# Designing a minibinder against a four helix bundle protein from Bacteroidota

Target sequence: MQNFKELHIWQESMELVKEIYIITSAYPEAEKFGLVQQMRRAAVSIPSNIAEGAGRNSLLEFKRFLTISISSSNELETQLGISEMMDFIEEDVSKELQHKINILRKRVYSFIKAIDHSTNTISKT

Starting binder sequence: MTLEELKEERKEERIRPLFEDLEWLFRMIRRQRAAAGGGSGDDEEEEEEEYYKEIKREVLEDLEEDDEEEEEEEEQ

The two are predicted to dock like this:
Amino acid sequence: MQNFKELHIWQESMELVKEIYIITSAYPEAEKFGLVQQMRRAAVSIPSNIAEGAGRNSLLEFKRFLTISISSSNELETQLGISEMMDFIEEDVSKELQHKINILRKRVYSFIKAIDHSTNTISKT
Amino acid sequence: MTLEELKEERKEERIRPLFEDLEWLFRMIRRQRAAAGGGSGDDEEEEEEEYYKEIKREVLEDLEEDDEEEEEEEEQ
Repeated sequence: MQNFKELHIWQESMELVKEIYIITSAYPEAEKFGLVQQMRRAAVSIPSNIAEGAGRNSLLEFKRFLTISISSSNELETQLGISEMMDFIEEDVSKELQHKINILRKRVYSFIKAIDHSTNTISKT
Repeated sequence: MTLEELKEERKEERIRPLFEDLEWLFRMIRRQRAAAGGGSGDDEEEEEEEYYKEIKREVLEDLEEDDEEEEEEEEQ
């Protein structure tokens, strides 16, 4: 049995969730049910969908969940940019987290490419 | 140990998690093919190994670009 907890993309996305919870704890109280809630939801979605996809018996389902993780990473990156514009976080913190998201996204894309190659039918003669 | 050897060692430490994850994925792919009644494995394994090498090459090229950008940022 393969264990999704062995995946580095899962482990690193879990660390990203922790970092998002830490930085959003310092946001203004007015954002508790606004940007804070949205960012935490987007962050948690990344490892959650990696794990869900890994548990499926279908490569197409795995790809579907990985695509959701990528979409959530794009949402989170946007929310980090908004946080920086509002001065809720410093520029260097925002850039570091965006870099981690970019690395994670590239790794998830490598999975999708490998699945696509594997599911493409190679002509037999 | 030379500077080039240190750079290669740091590069390998950065790429190892990526390749371990890809190996995890290829094990899942093989298991899915076996469950679907996949037949002969020899030709399919050879094609998967060639594709795996191609993905590794692309990942290594991306890491080389990222390393160059990081070095420039640290110098500035």

All structures and binding effects described here come from computation, and none has been measured.

## G41S

After G41S, the predicted affinity for the target is about the same. Binder position 41 lies in a loop, where neither glycine nor serine makes lasting contact with the target. Elsewhere, binder Y51 loses a hydrogen bond to the backbone of target A114, at no apparent cost. The starting design remains the reference, the best design so far, on which each new variant is built and against which it is judged.

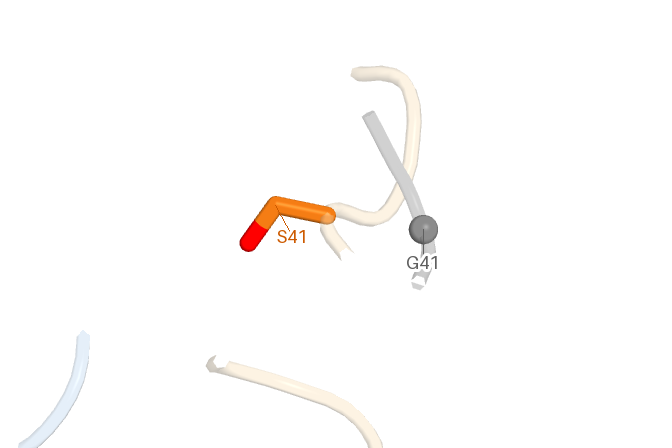
G41S, with no target residue near enough to draw; in the close-ups, old side chains are gray, new ones orange and target residues blue. In every panel, a dashed line is a polar contact in that particular model; the text goes by what most predictions agree on, which may be fewer bonds.

## W24N, R31Y and V59L

In the variant with W24N, R31Y and V59L, predicted recognition of the target is far poorer. No reliable bound structure emerges, so only the old contacts can guide us. W24, in the binder's first helix, rests against target Q2, N3, L7, A54 and F62 and hydrogen-bonds to Q2 and N3. Binder R31 also bonds to target Q2, while V59, in the second helix, only grazes target S110.

A small, polar asparagine cannot cover the surface that tryptophan does. That makes W24N the likeliest cause, although the swaps are not tested separately. The reference stays.

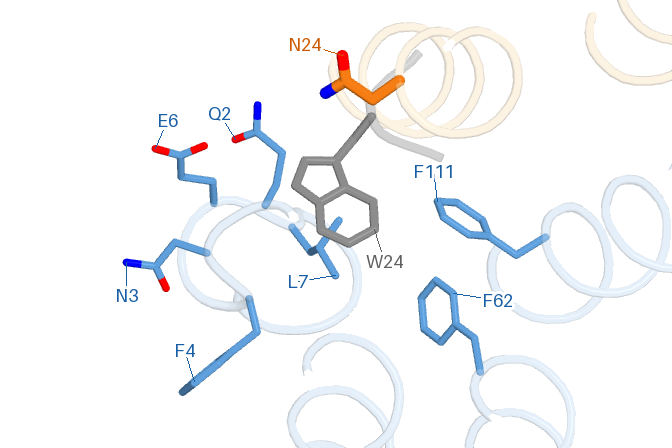
W24N, shown with target Q2, N3, F4, E6, L7, F62 and F111.

## P17L, Q32L and L63F

Together, P17L, Q32L and L63F seem to help predicted binding. Binder P17 touches target H8, and leucine there reaches R107 as well. Leucine also suits a helix better, since proline lacks a backbone amide hydrogen. At binder position 32, leucine gives up glutamine's hydrogen bond to the backbone of target N57 but still lies against N57 and L59. Binder L63 has no stable contact, whereas the larger phenylalanine reaches target R107.

Arginine has a long hydrocarbon stem that nonpolar side chains can cover, which may explain the gain, though no single swap can be credited. All three enter the new reference.

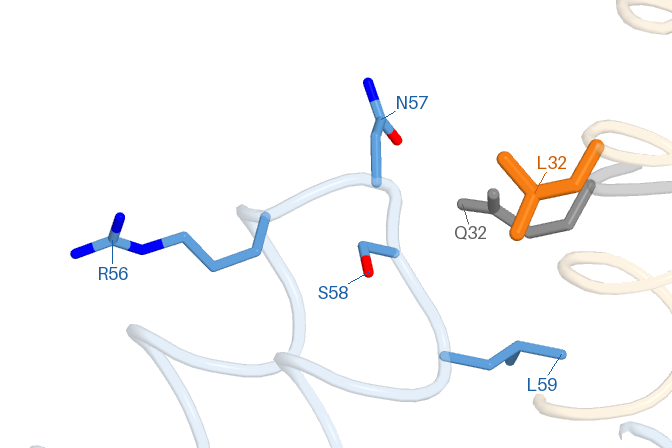
Q32L, shown with target R56, N57, S58 and L59.

## L32M

After L32M, the computed affinity is essentially unchanged. Like leucine, methionine at this binder position lies against target N57 and L59, and it adds S58. Either nonpolar side chain appears adequate, and the reference keeps leucine.

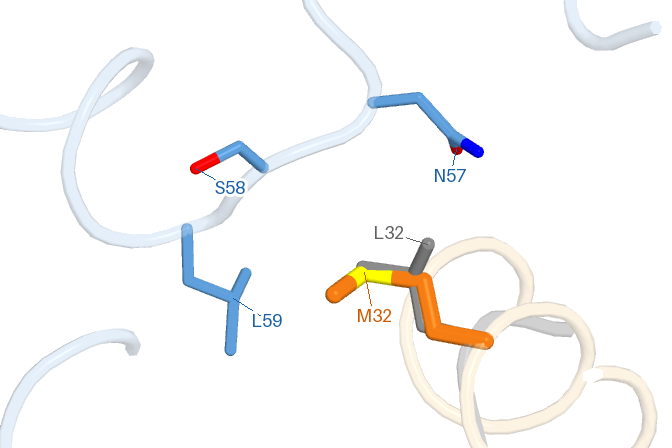
L32M, shown with target N57, S58 and L59.

## R27K, L32P and F63M

With R27K, L32P and F63M, modelled recognition is poorer. Binder R27 forms a salt bridge with target E6; lysine keeps the charge but settles against target Q2 instead. Proline at binder position 32 loses target N57 and L59 and may distort the helix. Methionine at binder position 63 does not maintain the contact with target R107. Binder M28 and R31 also lose hydrogen bonds to target Q2.

Any of these losses could contribute, and new contacts elsewhere evidently do not compensate. None of the swaps is kept.

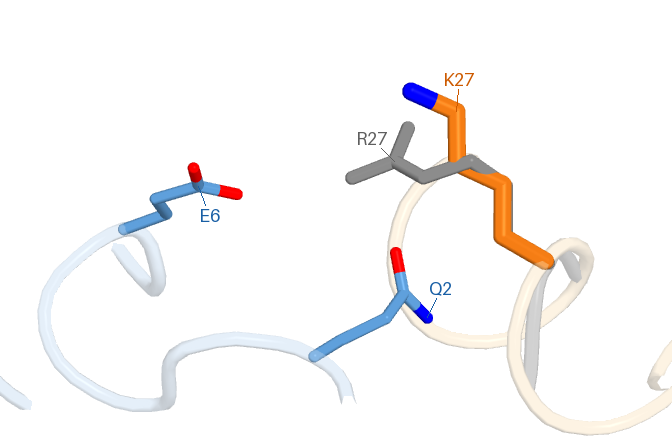
R27K, shown with target Q2 and E6.

## E20H, D21Y and M28L

The combination of E20H, D21Y and M28L seems to hurt predicted binding badly, leaving no trustworthy model of the complex. In the reference, binder E20 hydrogen-bonds to target H8, and M28 lies against target L59 and F62. Binder D21 fits against target L7, H8 and F111 and hydrogen-bonds to the backbone of H8 and I9.

A short carboxylate is well suited to accepting bonds from backbone amides, and a bulky tyrosine is unlikely to reproduce that geometry. This is a plausible cause, but it is not isolated. The reference is unchanged.

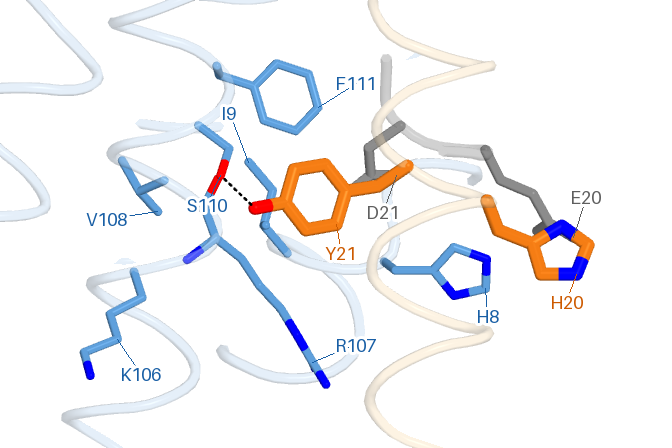
D21Y and E20H, shown with target H8, I9, K106, R107, V108, S110 and F111.

## D21R, I55L and E70Y

After D21R, I55L and E70Y, the predicted affinity is far lower, again with no dependable structure. Arginine replaces the binder's backbone-binding D21 with a long side chain of opposite charge. In the second helix, binder I55 normally touches target A114 and H117, while E70 hydrogen-bonds to target H99 and N102 and pairs with the charge of K106.

Removing both carboxylates probably disrupts polar anchors on both binder helices, with the conservative I55L a less likely cause. The reference stands.

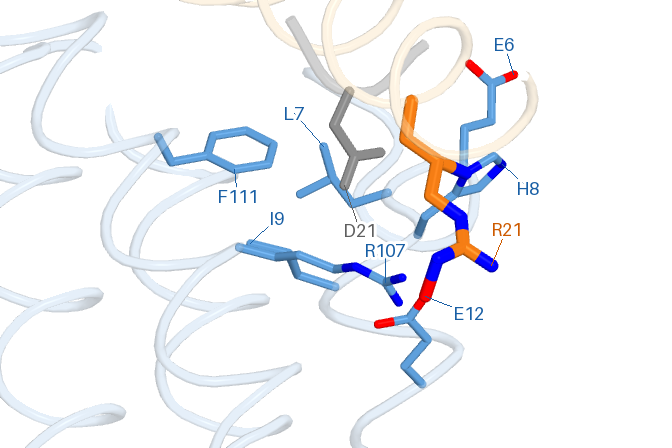
D21R, shown with target E6, L7, H8, I9, E12, R107 and F111.

## M28L

In the M28L variant, predicted recognition is intact. Leucine at binder position 28 keeps the contact with target F62 and the bond from its own backbone to target Q2, but loses target L59. The swap is not adopted here. Its neutrality suggests that E20H, D21Y or both caused the earlier collapse.

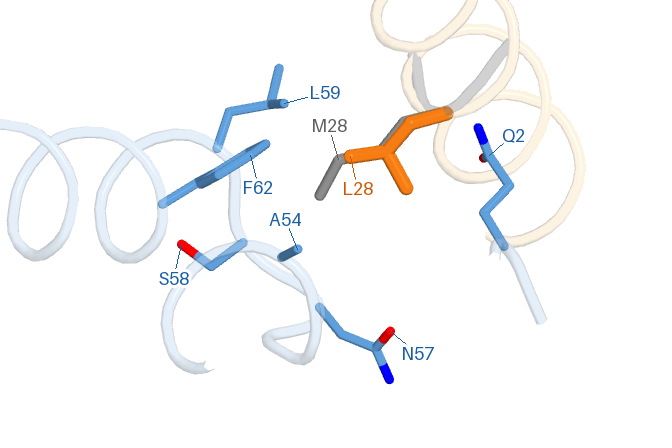
M28L, shown with target Q2, A54, N57, S58, L59 and F62.

## M28W, L32H and V59R

The M28W, L32H and V59R swaps together seem to hurt modelled binding. Tryptophan at binder position 28 keeps methionine's contacts, spreads onto target Q2 and S58, and bonds to the backbone of target A54. Histidine at binder position 32 bonds to the backbone of target R56 but leaves L59. Binder V59, which sits against target S110 and A114, becomes an arginine that only brushes target K106 and S110.

Added contacts do not guarantee a better design. Lost nonpolar packing, or a positive charge near target K106, may outweigh them. The reference is retained.

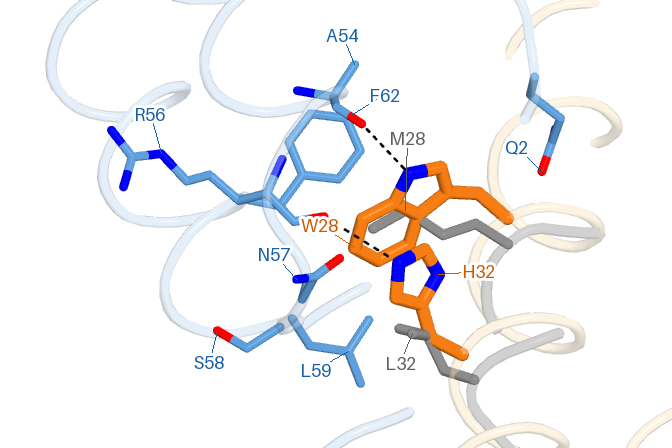
M28W and L32H, shown with target Q2, A54, R56, N57, S58, L59 and F62.

## R14I, D21S and R31V

After R14I, D21S and R31V, the expected affinity is far lower, and the binder cannot be placed with confidence. In the reference, binder R14 touches target I103, and R31 hydrogen-bonds to target Q2 and N57, which a valine side chain cannot do. Serine at binder position 21 is small and polar, but lacks aspartate's charge and reach.

Bulky, positive and small replacements for binder D21 have now all accompanied large predicted losses. This points to a need for aspartate, though other swaps are present each time. Nothing is carried forward.

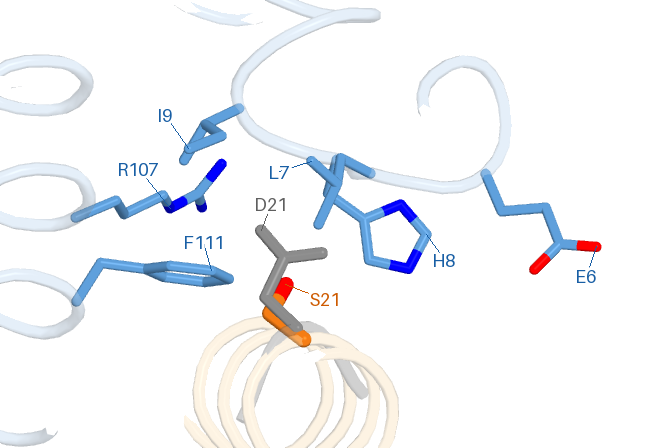
D21S, shown with target E6, L7, H8, I9, R107 and F111.

## M28L, D67L and E74A

In the variant with M28L, D67L and E74A, predicted recognition is better. Binder L28 again keeps target F62 and Q2. In the second helix, binder D67 grazes target K106, while its leucine replacement grazes target I103. Alanine at binder position 74 drops a faint contact with target H99. Elsewhere, new contacts include binder E70 against target I103 and a bond from binder R14 to target H99.

Since M28L alone is neutral, the gain probably involves the other swaps. A more nonpolar surface facing target I103 may help, but these faint contacts do not settle the matter. This variant becomes the reference.

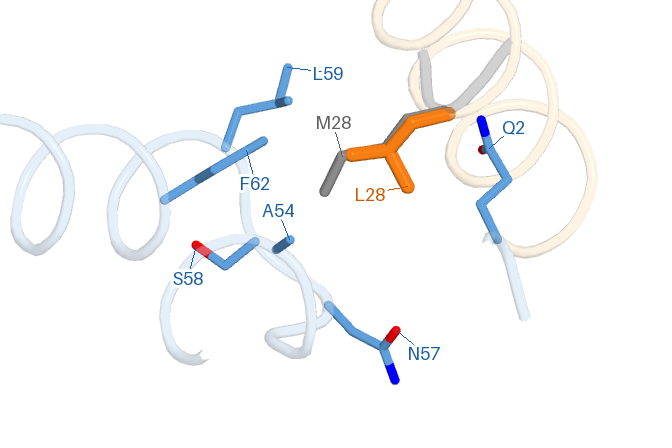
M28L, shown with target Q2, A54, N57, S58, L59 and F62.

## L18A, L25H and D66E

Together, L18A, L25H and D66E seem to hurt predicted binding severely. Alanine at binder position 18 loses leucine's contact with target S110. The longer glutamate at binder position 66 trades packing against target K106 for glancing contacts with H99, I103 and K106.

Histidine at binder position 25 touches the same target residues as leucine: F111, A114 and I115. All are nonpolar, however, and burying a polar ring without bonding partners is usually costly. That may account for part of the loss. The reference stays.

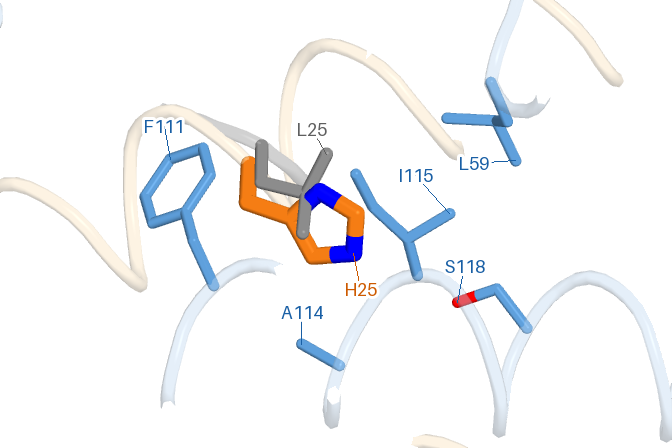
L25H, shown with target L59, F111, A114, I115 and S118.

## E58Q

After E58Q, the computed affinity is about the same. Glutamate and glutamine at this binder position both hydrogen-bond to target H117, so the charge appears dispensable. The reference keeps glutamate.

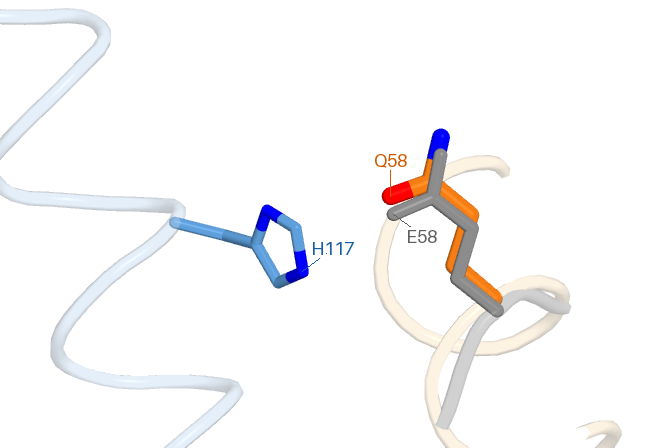
E58Q, shown with target H117.

## R14M, L22M and L25W

With R14M, L22M and L25W, modelled recognition is far poorer. Methionine at binder position 14 loses target H99 and I103, and bonds through its backbone to target R107. Binder position 22 merely shifts a light contact from target A114 to F111. Tryptophan at binder position 25 keeps leucine's partners and adds target F62.

Meanwhile, binder L17, E20 and V59 lose packing against target R107, H8 and A114, respectively. The large ring may wedge the surfaces apart, although its effect is not isolated. These swaps are discarded.

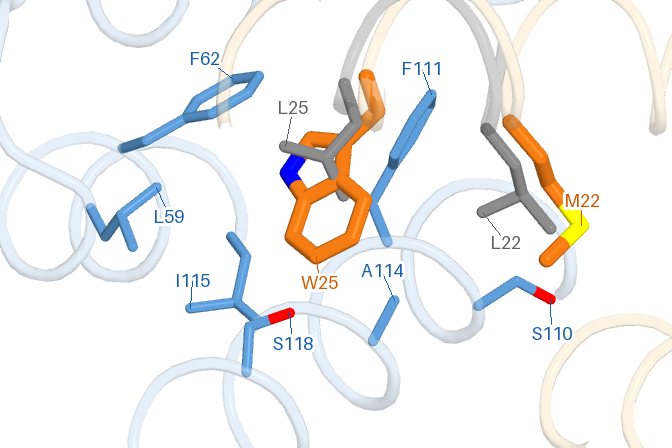
L25W and L22M, shown with target L59, F62, S110, F111, A114, I115 and S118.

## R14N

The R14N swap seems to help predicted binding. Binder R14 bonds to target H99 and touches I103, whereas asparagine hydrogen-bonds to target R107. Binder L67 now rests properly against target I103, while binder E58 loses its bond to target H117.

Here the gain belongs to one swap. A short, neutral amide may suit the surroundings of target R107 better than another positive charge, and may leave room for binder L67. R14N joins the reference.

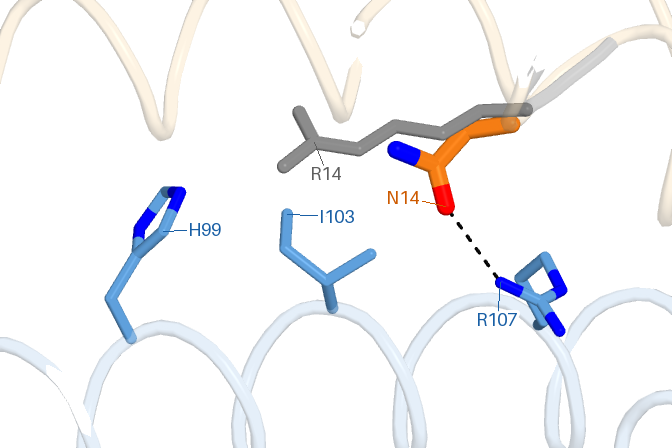
R14N, shown with target H99, I103 and R107.

## Y52F, E70S and A74I

After Y52F, E70S and A74I, the predicted affinity is much the same. Binder position 52 has no lasting contact with either ring. Serine at binder position 70 gives up glutamate's broad packing and its bond to target H99, but bonds to target N102 and K106. Isoleucine at binder position 74 now covers target H99, possibly compensating.

Glutamate is therefore replaceable in this setting, which adds to the suspicion on D21R in the earlier variant containing E70Y. The reference is unchanged.

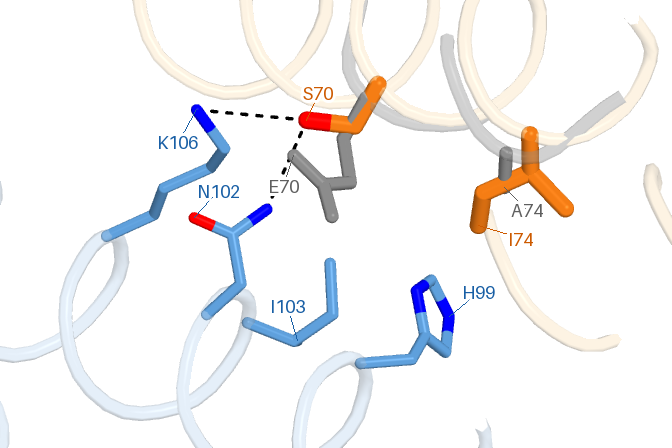
E70S and A74I, shown with target H99, N102, I103 and K106.

## E72L

In the E72L variant, predicted recognition is intact. Neither side chain at this binder position holds a contact with the target, and binder E70 loses its packing against target N102 without evident penalty. Added hydrophobicity appears to bring nothing here, and the swap is not kept.

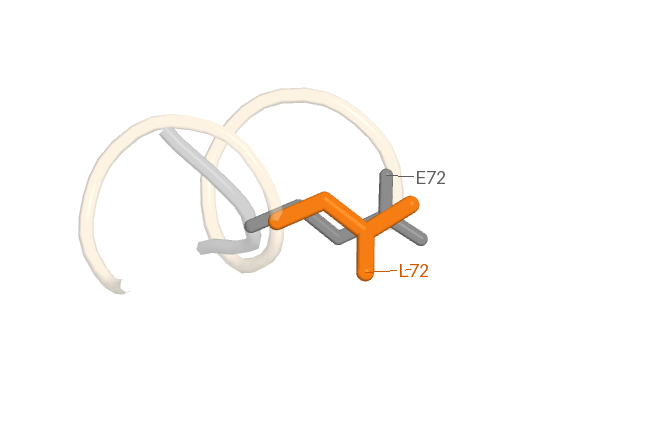
E72L, with no target residue near enough to draw.

## The final design

The best design overall carries R14N, P17L, M28L, Q32L, L63F, D67L and E74A. It is predicted to bind far better than the starting design, with a confidently modelled interface.

Final binder sequence: MTLEELKEERKEENIRLLFEDLEWLFRLIRRLRAAAGGGSGDDEEEEEEEYYKEIKREVLEDFEEDLEEEEEEAEQ

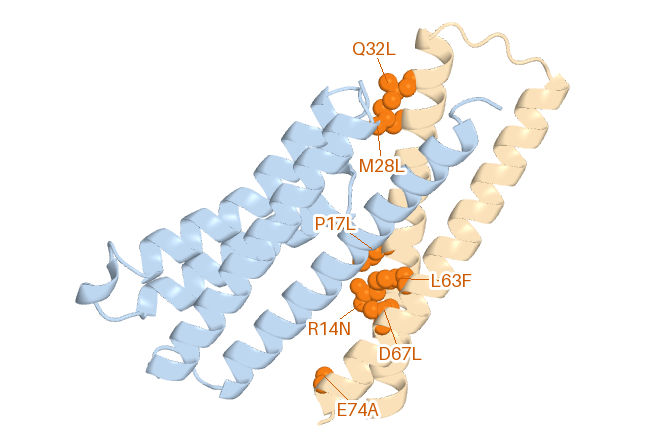
The final complex, with the target pale blue, the binder pale orange and side chains that differ from the start as orange spheres.

## What this target wants from a binder

On the binder's first helix, the predictions favor keeping D21 against the backbone of target H8 and I9, with E20 bonding to H8. They favor the broad ring of binder W24 between target Q2, L7, F62 and F111, and the moderate size of binder L25 against target F111, A114 and I115. Evidence for these positions comes from combined swaps. Leucine or methionine serves at binder positions 28 and 32, and binder R27 supplies a salt bridge to target E6.

Around target R107 and I103, the predictions favor a neutral, polar N14 and nonpolar L17, F63 and L67 on the binder, though only N14 is tested alone. Binder I55 and V59 cover target A114, while binder position 70 offers hydrogen bonds to target N102 and its neighbors, from either glutamate or, in the combination tested, serine.

The predictions argue against replacing binder D21 or W24, putting a polar or oversized ring at position 25, or introducing proline at 32 or arginine at 59. The swaps tried at binder positions 41, 52 and 72, which do not hold contacts with the target, bring no predicted benefit.